Fitting an antibody Fv to a Marinomonas nucleotidyltransferase-like protein

A surface that mixes carboxylates with nonpolar side chains poses two problems at once. A binder must cover the nonpolar groups closely while compensating any charge that it takes out of water. Here an antibody Fv faces such a surface, built from helices, strands and loops, on a nucleotidyltransferase-like protein from Marinomonas.

Target sequence: MIEADFGLTSAELEELDNIIQSFQEIESAMIFGSRAKGTFKSGSDIDIVISGKKVDHSVVIRLSNQLNEETTFPYFFDILDLDTIKSEAMLAHIAQYGRKIGNNS

Starting Fv: VH: QVQLQQSGAELVRPGASVTLSCKASGYDFTEYSIHWVKQTPVHGLEWIGTIVPSSDYIAYNQKFKGKAILTAGKSSSTAYMELRSLTSEDSAVYYCTGIRTYLAYWGQGTLVTVSA VL: DVVMTQTPLSLPVSLGDQASISCRSSQSLDDLFSVNGIHWYLQKPGQSPNLLIYKTSERYSGVPDRFSGSGSGTDFTLKISRVEAEDLGVYFCSQRVLLVLTFGGGTKLEIK

Predicted starting complex, target first:
Amino acid sequence: MIEADFGLTSAELEELDNIIQSFQEIESAMIFGSRAKGTFKSGSDIDIVISGKKVDHSVVIRLSNQLNEETTFPYFFDILDLDTIKSEAMLAHIAQYGRKIGNNS
Amino acid sequence: QVQLQQSGAELVRPGASVTLSCKASGYDFTEYSIHWVKQTPVHGLEWIGTIVPSSDYIAYNQKFKGKAILTAGKSSSTAYMELRSLTSEDSAVYYCTGIRTYLAYWGQGTLVTVSA
Amino acid sequence: DVVMTQTPLSLPVSLGDQASISCRSSQSLDDLFSVNGIHWYLQKPGQSPNLLIYKTSERYSGVPDRFSGSGSGTDFTLKISRVEAEDLGVYFCSQRVLLVLTFGGGTKLEIK
Repeated sequence: MIEADFGLTSAELEELDNIIQSFQEIESAMIFGSRAKGTFKSGSDIDIVISGKKVDHSVVIRLSNQLNEETTFPYFFDILDLDTIKSEAMLAHIAQYGRKIGNNS
Repeated sequence: QVQLQQSGAELVRPGASVTLSCKASGYDFTEYSIHWVKQTPVHGLEWIGTIVPSSDYIAYNQKFKGKAILTAGKSSSTAYMELRSLTSEDSAVYYCTGIRTYLAYWGQGTLVTVSA
Repeated sequence: DVVMTQTPLSLPVSLGDQASISCRSSQSLDDLFSVNGIHWYLQKPGQSPNLLIYKTSERYSGVPDRFSGSGSGTDFTLKISRVEAEDLGVYFCSQRVLLVLTFGGGTKLEIK
């Protein structure tokens, strides 16, 4: 039996990782929010922060569209660019609870 | 308009503790980070820790865990750093600085001298 | 743990010279959750550090255009096209991974 992480199956996590890796602009990605904290409900959004020198608004839109519109995931994904986060409290949350996606970083 | 005003110089004995303050004005104190930085001629600028007053989380440099304790008084817009079990190696100038990811605002520094 | 290494440690110049200061990170900042790249500060004698360059290449308000920053990945550079007396002092680079700050060791810009 494959153990879920963040409330996702191992297959879902692998598919998520594969999709993120298809974006050359994305150097690193992290799950945060209730999914990372372990306080999520089955309908909770999956919050992802991405970083990379070439990450801009268009990358955020394209990844969001792919994850939310072009997969069979039963979840809604909320994508943030690290460099646009202005809330220091959000950066503190990410520091405390954030978990890298995948094993190759 | 933004100001970080630090408390005055301290002359203290080894083994004692001291609390330094950093009073912020000209912005919303609770929404931004305050960083504490130690400066010595030997080590240059060393990051001690970061507090975000609206958060329960405080980031510490592992070197300074147990040495420094960061707190904040939200109503007074003042960040505090307690330095414990002082030794001569704690003699330094200490800065508070912020606000965003780049450190545009620095306090004037507080000289701490630990002398027997 | 990111280490920021500055070179040179001391940079003697004549006024009017071009100066170049290097800051190298032990890991690519693009592979870390480094927020907004590298920042550069000048500390003049008897003063607190002053921000010069933020987000690797953006000049802070009031900073003369003879200062420029560049770089990516692990390698970052601050250049001064024509050194003036007011530019003398110690230069520090810094970076931030979420709430964790790291400073370079400093470069003293001084008269030959």

The prefixes H: and L: mark the antibody's heavy and light chains, and target residues have no prefix. Numbering is sequential along each chain. All structures and binding effects here are computed, and only experiment could confirm them.

At the start, CDR-L1 lies against the strand residues E27 to M30 and the helical residues L82 and D83. CDR-L3 and CDR-H2 meet the helix running from E88 to Q96. Each design is made from the running best and compared with it, and its edits are carried forward only where stated.

1. H:Y32->R replaces a CDR-H1 tyrosine that only grazes E88. Predicted affinity is lower than for the starting Fv. No reliable pose emerges, so the cause is unclear, but a positive charge near an acid evidently does not guarantee a gain.

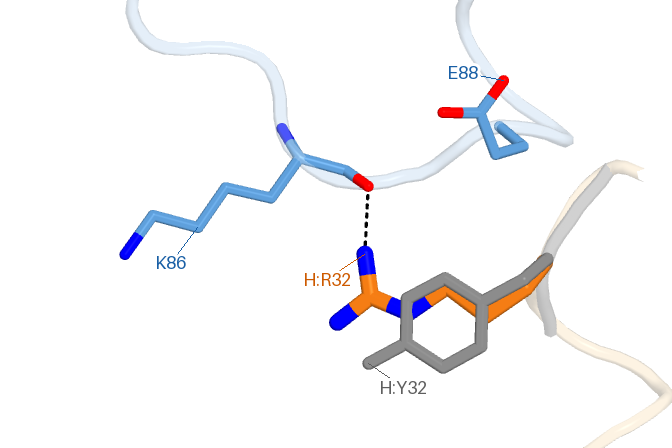
H:Y32->R is shown with K86 and E88, with the old side chain gray, the new one orange and target residues blue. In every panel, a dashed line is a polar contact in that particular model; the text goes by what most predictions agree on, which may be fewer bonds.

2. L:F33->L/L:R96->K changes a CDR-L1 ring resting on S28, A29, M30, S51, L82 and K100, and a CDR-L3 arginine salt-bridged to E88. The pair is predicted to destabilize the complex, and the binding geometry becomes uncertain. Leucine offers less surface and lysine less reach, so either could be responsible.

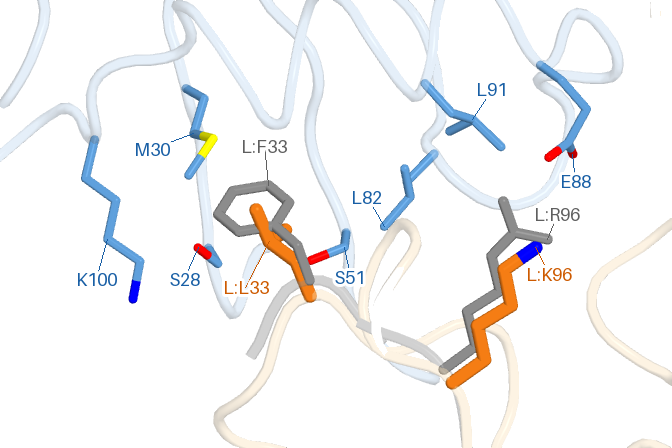
L:F33->L/L:R96->K is shown with S28, M30, L82, E88 and K100.

3. L:D31->K reverses the charge of a CDR-L1 aspartate that sits near E27 and hydrogen-bonds through its backbone to S28. Predicted binding is improved, and this becomes the running best. Lysine keeps the backbone bond, and the charge of L:D30 also ceases to crowd E27. Since no salt bridge appears, relief of repulsion is the likely reason.

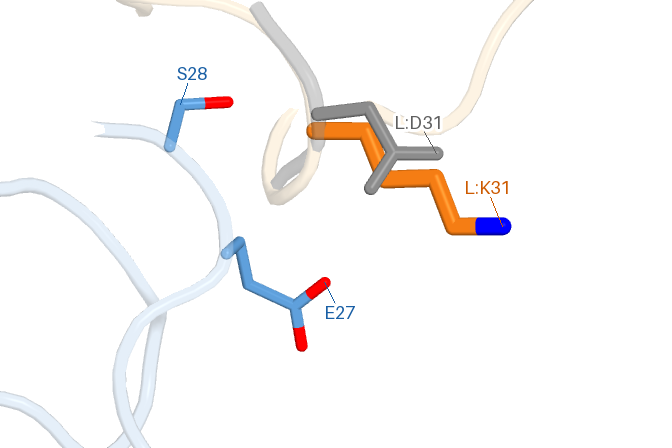
L:D31->K is shown beside E27 and S28.

4. L:L99->R replaces a CDR-L3 leucine lying against A92. Predicted affinity is much lower, and the Fv has no dependable placement. A large charged group is probably hard to accommodate against an alanine, whose methyl cannot compensate for lost hydration.

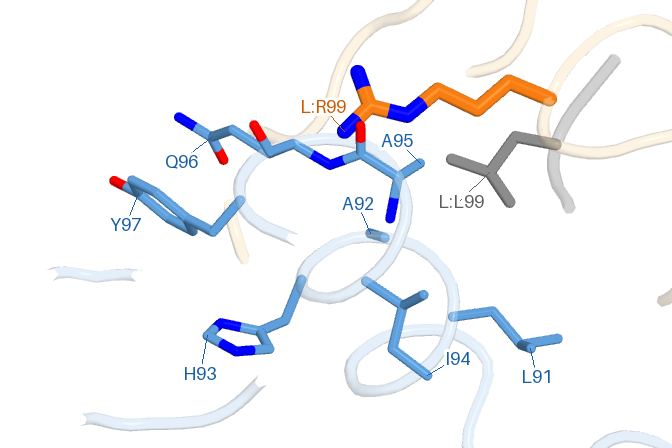
L:L99->R is overlaid on the earlier design's pose, beside L91 through Y97.

5. H:S54->R lengthens a CDR-H2 residue in marginal contact with A89. Predicted binding is essentially unchanged, and the edit is not kept. Arginine makes equally little contact, suggesting that it stays largely in solvent. Elsewhere, L:D30 loses its packing against K53.

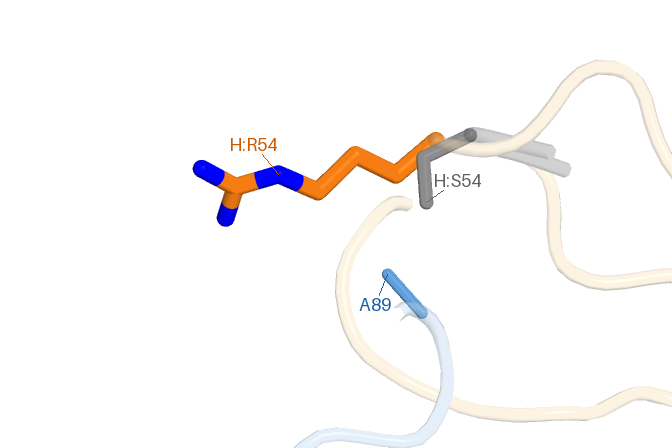
H:S54->R is shown with A89.

6. H:V52->Q exchanges a CDR-H2 valine that rests on E88. The edit is computed to be unfavorable. Glutamine reaches A89 and A92 as well as E88, and L:K31 now touches E27, but H:S33 no longer packs against E88. The wider contact may not repay the cost of burying an amide that gains no hydrogen bond to the target.

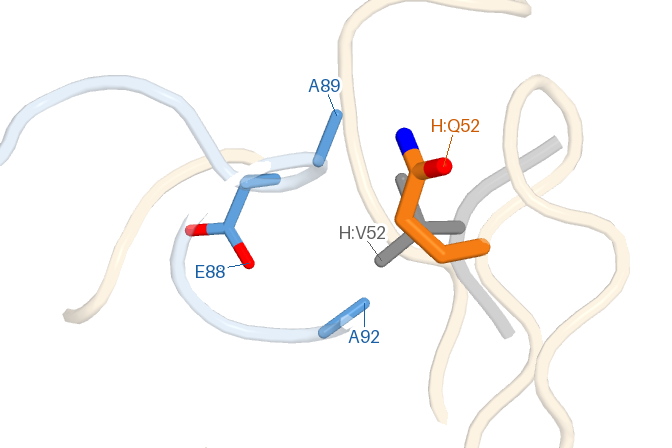
H:V52->Q is shown with E88, A89 and A92.

7. H:S55->R/L:S34->N alters two peripheral serines, the first in CDR-H2 skimming A92 and the second in CDR-L1 skimming L82 and D83. Predicted binding is greatly reduced, with no trustworthy pose. One or both positions may lack room for a larger side chain, but the effects cannot be separated.

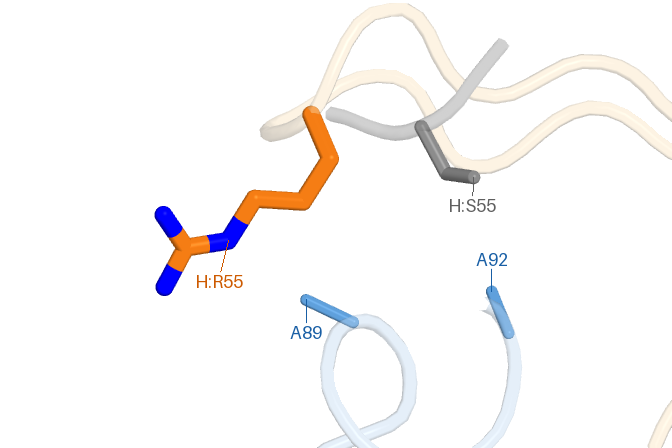
H:S55->R is shown with A89 and A92.

8. L:L98->A/L:L99->F redistributes bulk in CDR-L3, where the first leucine covers I94 and A95 and the second covers A92. The combination is predicted to destabilize the complex severely, and its contacts cannot be assigned. Both replacements are nonpolar, which suggests that shape matters along this helix as well as hydrophobicity.

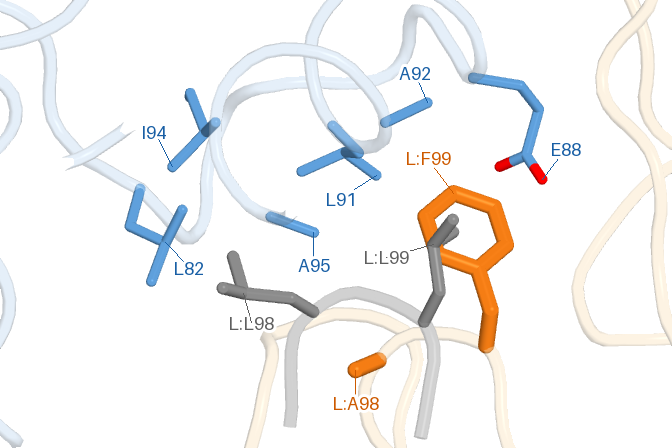
L:L98->A/L:L99->F is shown with L91, A92, I94 and A95.

9. H:Y32->K/H:Y57->L removes two aromatic rings, one at the fringe of E88 and the other, in CDR-H2, lying on A95 and Q96. Predicted affinity is far lower, and no clear binding mode remains. Losing the flat H:Y57 surface may contribute, but so may lysine, which resembles the arginine of design 1.

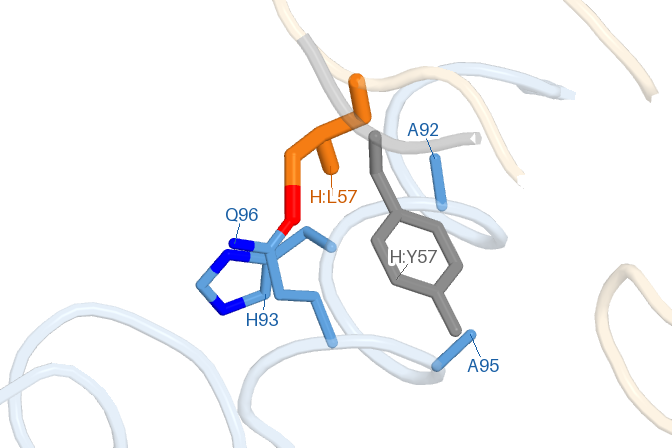
H:Y57->L is shown with A92, H93, A95 and Q96.

10. L:D30->H replaces a CDR-L1 aspartate that contacts E27 and K53. Predicted affinity is higher, making this the running best. Histidine lies against E27, G52 and K53, makes backbone hydrogen bonds to S28 and S51, and also bonds to S51 through its ring. L:S28 gains a hydrogen bond to E27, while the L:K31 bond to S28, a bond from L:N36 to D83 and the packing of H:S33 on E88 are lost. A mostly neutral, hydrogen-bonding ring probably suits the surroundings of E27 better than a carboxylate does.

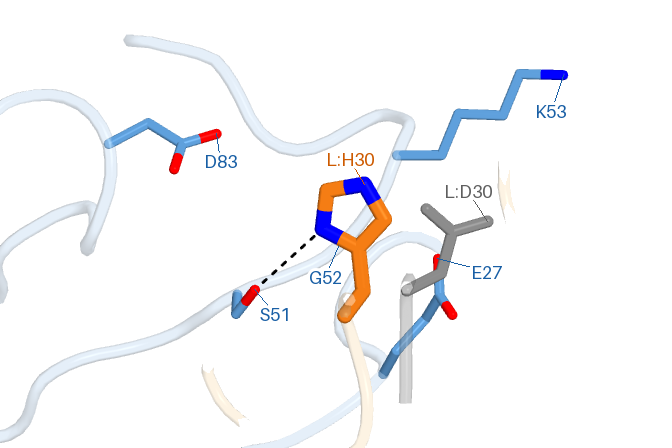
L:D30->H is shown with E27, S51, G52 and K53.

11. H:R100->Q/L:L99->M changes a CDR-H3 arginine that brushes K86 and E88, and the leucine now resting on A92 and A95. The pair is computed to be favorable, and both edits are carried forward. Glutamine remains peripheral to E88, while methionine adds L91 to the leucine's contacts. H:S33 again packs against E88, and H:Y57 against A92. A flexible nonpolar chain may follow the helix more closely, although neither edit is tested alone.

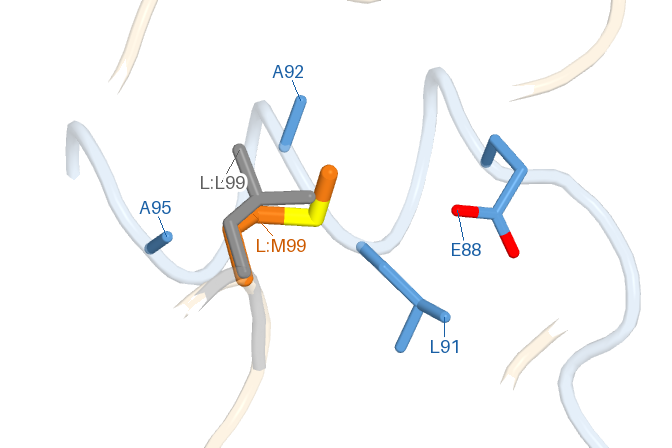
L:L99->M is shown with E88, L91, A92 and A95.

12. H:Y57->F/L:L32->I removes the hydroxyl from a ring covering A92, A95 and Q96, and reshapes a CDR-L1 residue with no persistent target contact. Together they are predicted to stabilize the complex, and both join the running best. Phenylalanine retains only the alanines, isoleucine still makes no lasting contact, and L:S28 loses its bond to E27. These contacts do not explain the gain.

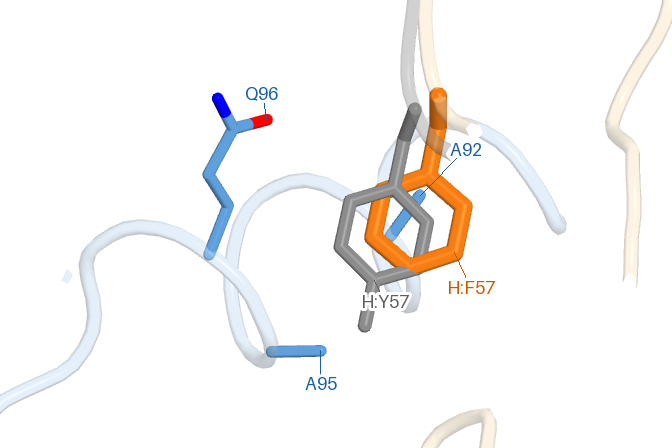
H:Y57->F is shown with A92, A95 and Q96.

13. H:T30->N/H:T101->G replaces a CDR-H1 threonine with no regular target partner and a CDR-H3 threonine that grazes E88 and L91. Predicted binding is about the same, so the running best stands. Both new residues stay peripheral, which may explain the tolerance. H:Q100 settles against E88, while L:N36 loses its bond to the D83 backbone.

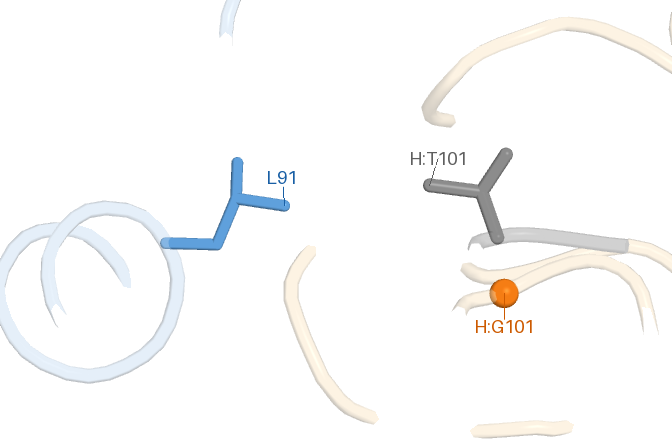
H:T101->G is shown with L91.

14. L:F33->Y adds a hydroxyl to the ring seated among S28, A29, M30, L82 and K100. Predicted affinity is lower. Tyrosine keeps all these contacts and even hydrogen-bonds to the A29 backbone, so contacts alone do not account for the result. Taking the hydroxyl out of water may cost more than the bond returns.

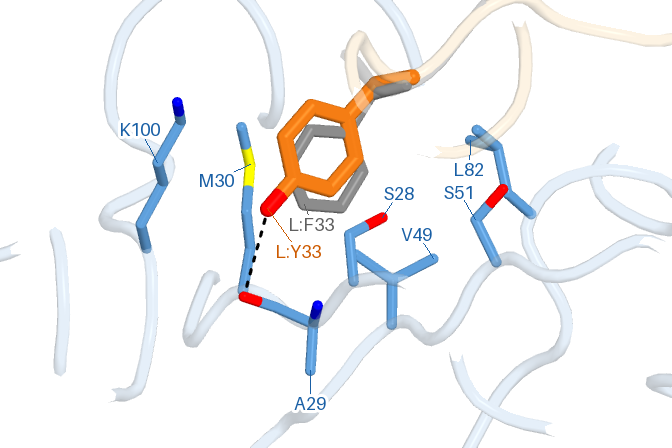
L:F33->Y is shown with S28, A29, M30, L82 and K100.

15. L:R96->P replaces the arginine that pairs with E88. The edit is computed to be strongly unfavorable, and no credible pose is found. Proline cannot form the salt bridge and may also distort CDR-L3. Design 2 is consistent with a need for arginine specifically, though its second edit leaves that unproven.

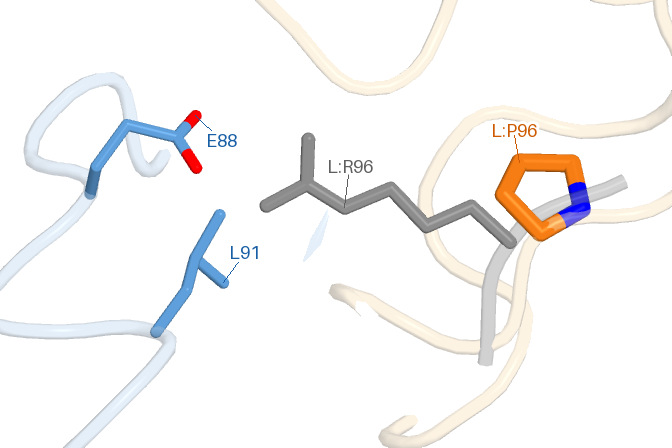
L:R96->P is overlaid on the earlier design's pose, beside E88 and L91.

16. L:N36->F replaces a CDR-L1 asparagine that, in the running best, hydrogen-bonds to both the backbone and the side chain of D83. Predicted binding is reduced. The ring merely leans on D83, and H:S33 loses its packing against E88. Covering a carboxylate while removing its polar partner is the likely penalty.

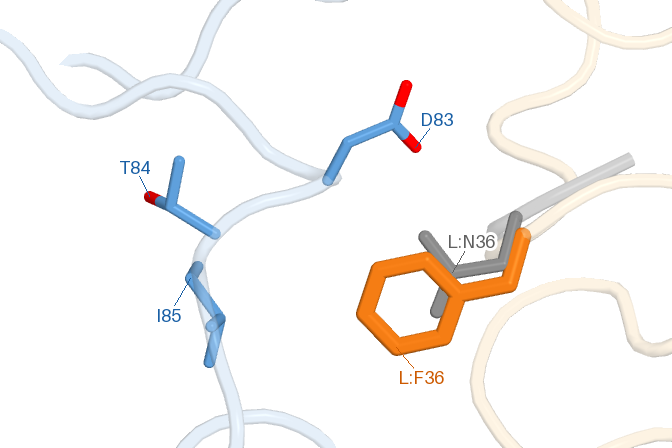
L:N36->F is shown with D83, T84 and I85.

The overall best is design 12, whose predicted affinity is much higher than that of the starting Fv and whose interface is modelled with confidence. It carries H:Y57->F/H:R100->Q/L:D30->H/L:D31->K/L:L32->I/L:L99->M.

Final Fv: VH: QVQLQQSGAELVRPGASVTLSCKASGYDFTEYSIHWVKQTPVHGLEWIGTIVPSSDFIAYNQKFKGKAILTAGKSSSTAYMELRSLTSEDSAVYYCTGIQTYLAYWGQGTLVTVSA VL: DVVMTQTPLSLPVSLGDQASISCRSSQSLHKIFSVNGIHWYLQKPGQSPNLLIYKTSERYSGVPDRFSGSGSGTDFTLKISRVEAEDLGVYFCSQRVLMVLTFGGGTKLEIK

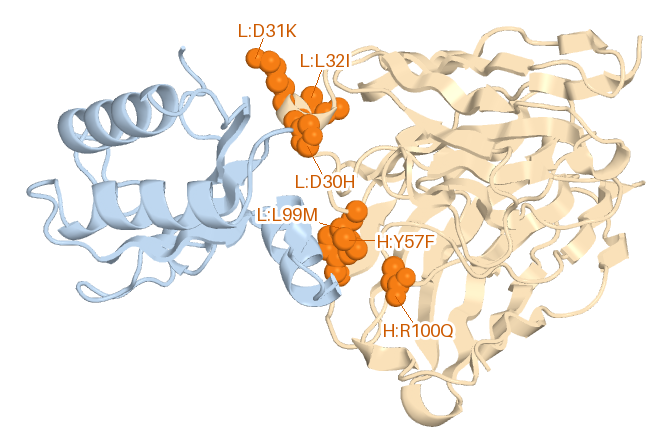
The final complex is shown with the target pale blue, the Fv pale orange and side chains that differ from the start as orange spheres.

The predictions favor a binder that treats each target acid differently. Near E27 they favor removing negative charge, with L:K31 in place of one aspartate and L:H30, hydrogen-bonded along S51 to K53, in place of the other. D83 is best served by the amide of L:N36. E88 takes a salt bridge from L:R96, a hydrogen bond from H:S33 and compact nonpolar packing from H:V52.

The nonpolar surfaces call for closely fitted side chains. L:F33 supplies a plain aromatic ring against M30 and L82, with L:V35 also on L82. Along the helix, L:L98 covers I94 and A95, L:M99 spans L91, A92 and A95, and H:F57 lies on the two alanines, although support for these three choices comes from paired edits.

The predictions disfavor arginine at L:99 or H:32, added polar groups at L:33 or H:52, and loss of the polar partners of D83 and E88. Enlarging H:S55 and L:S34 together is also best avoided, however slight their contacts look. On this surface, an extra contact or hydrogen bond does not by itself raise predicted affinity.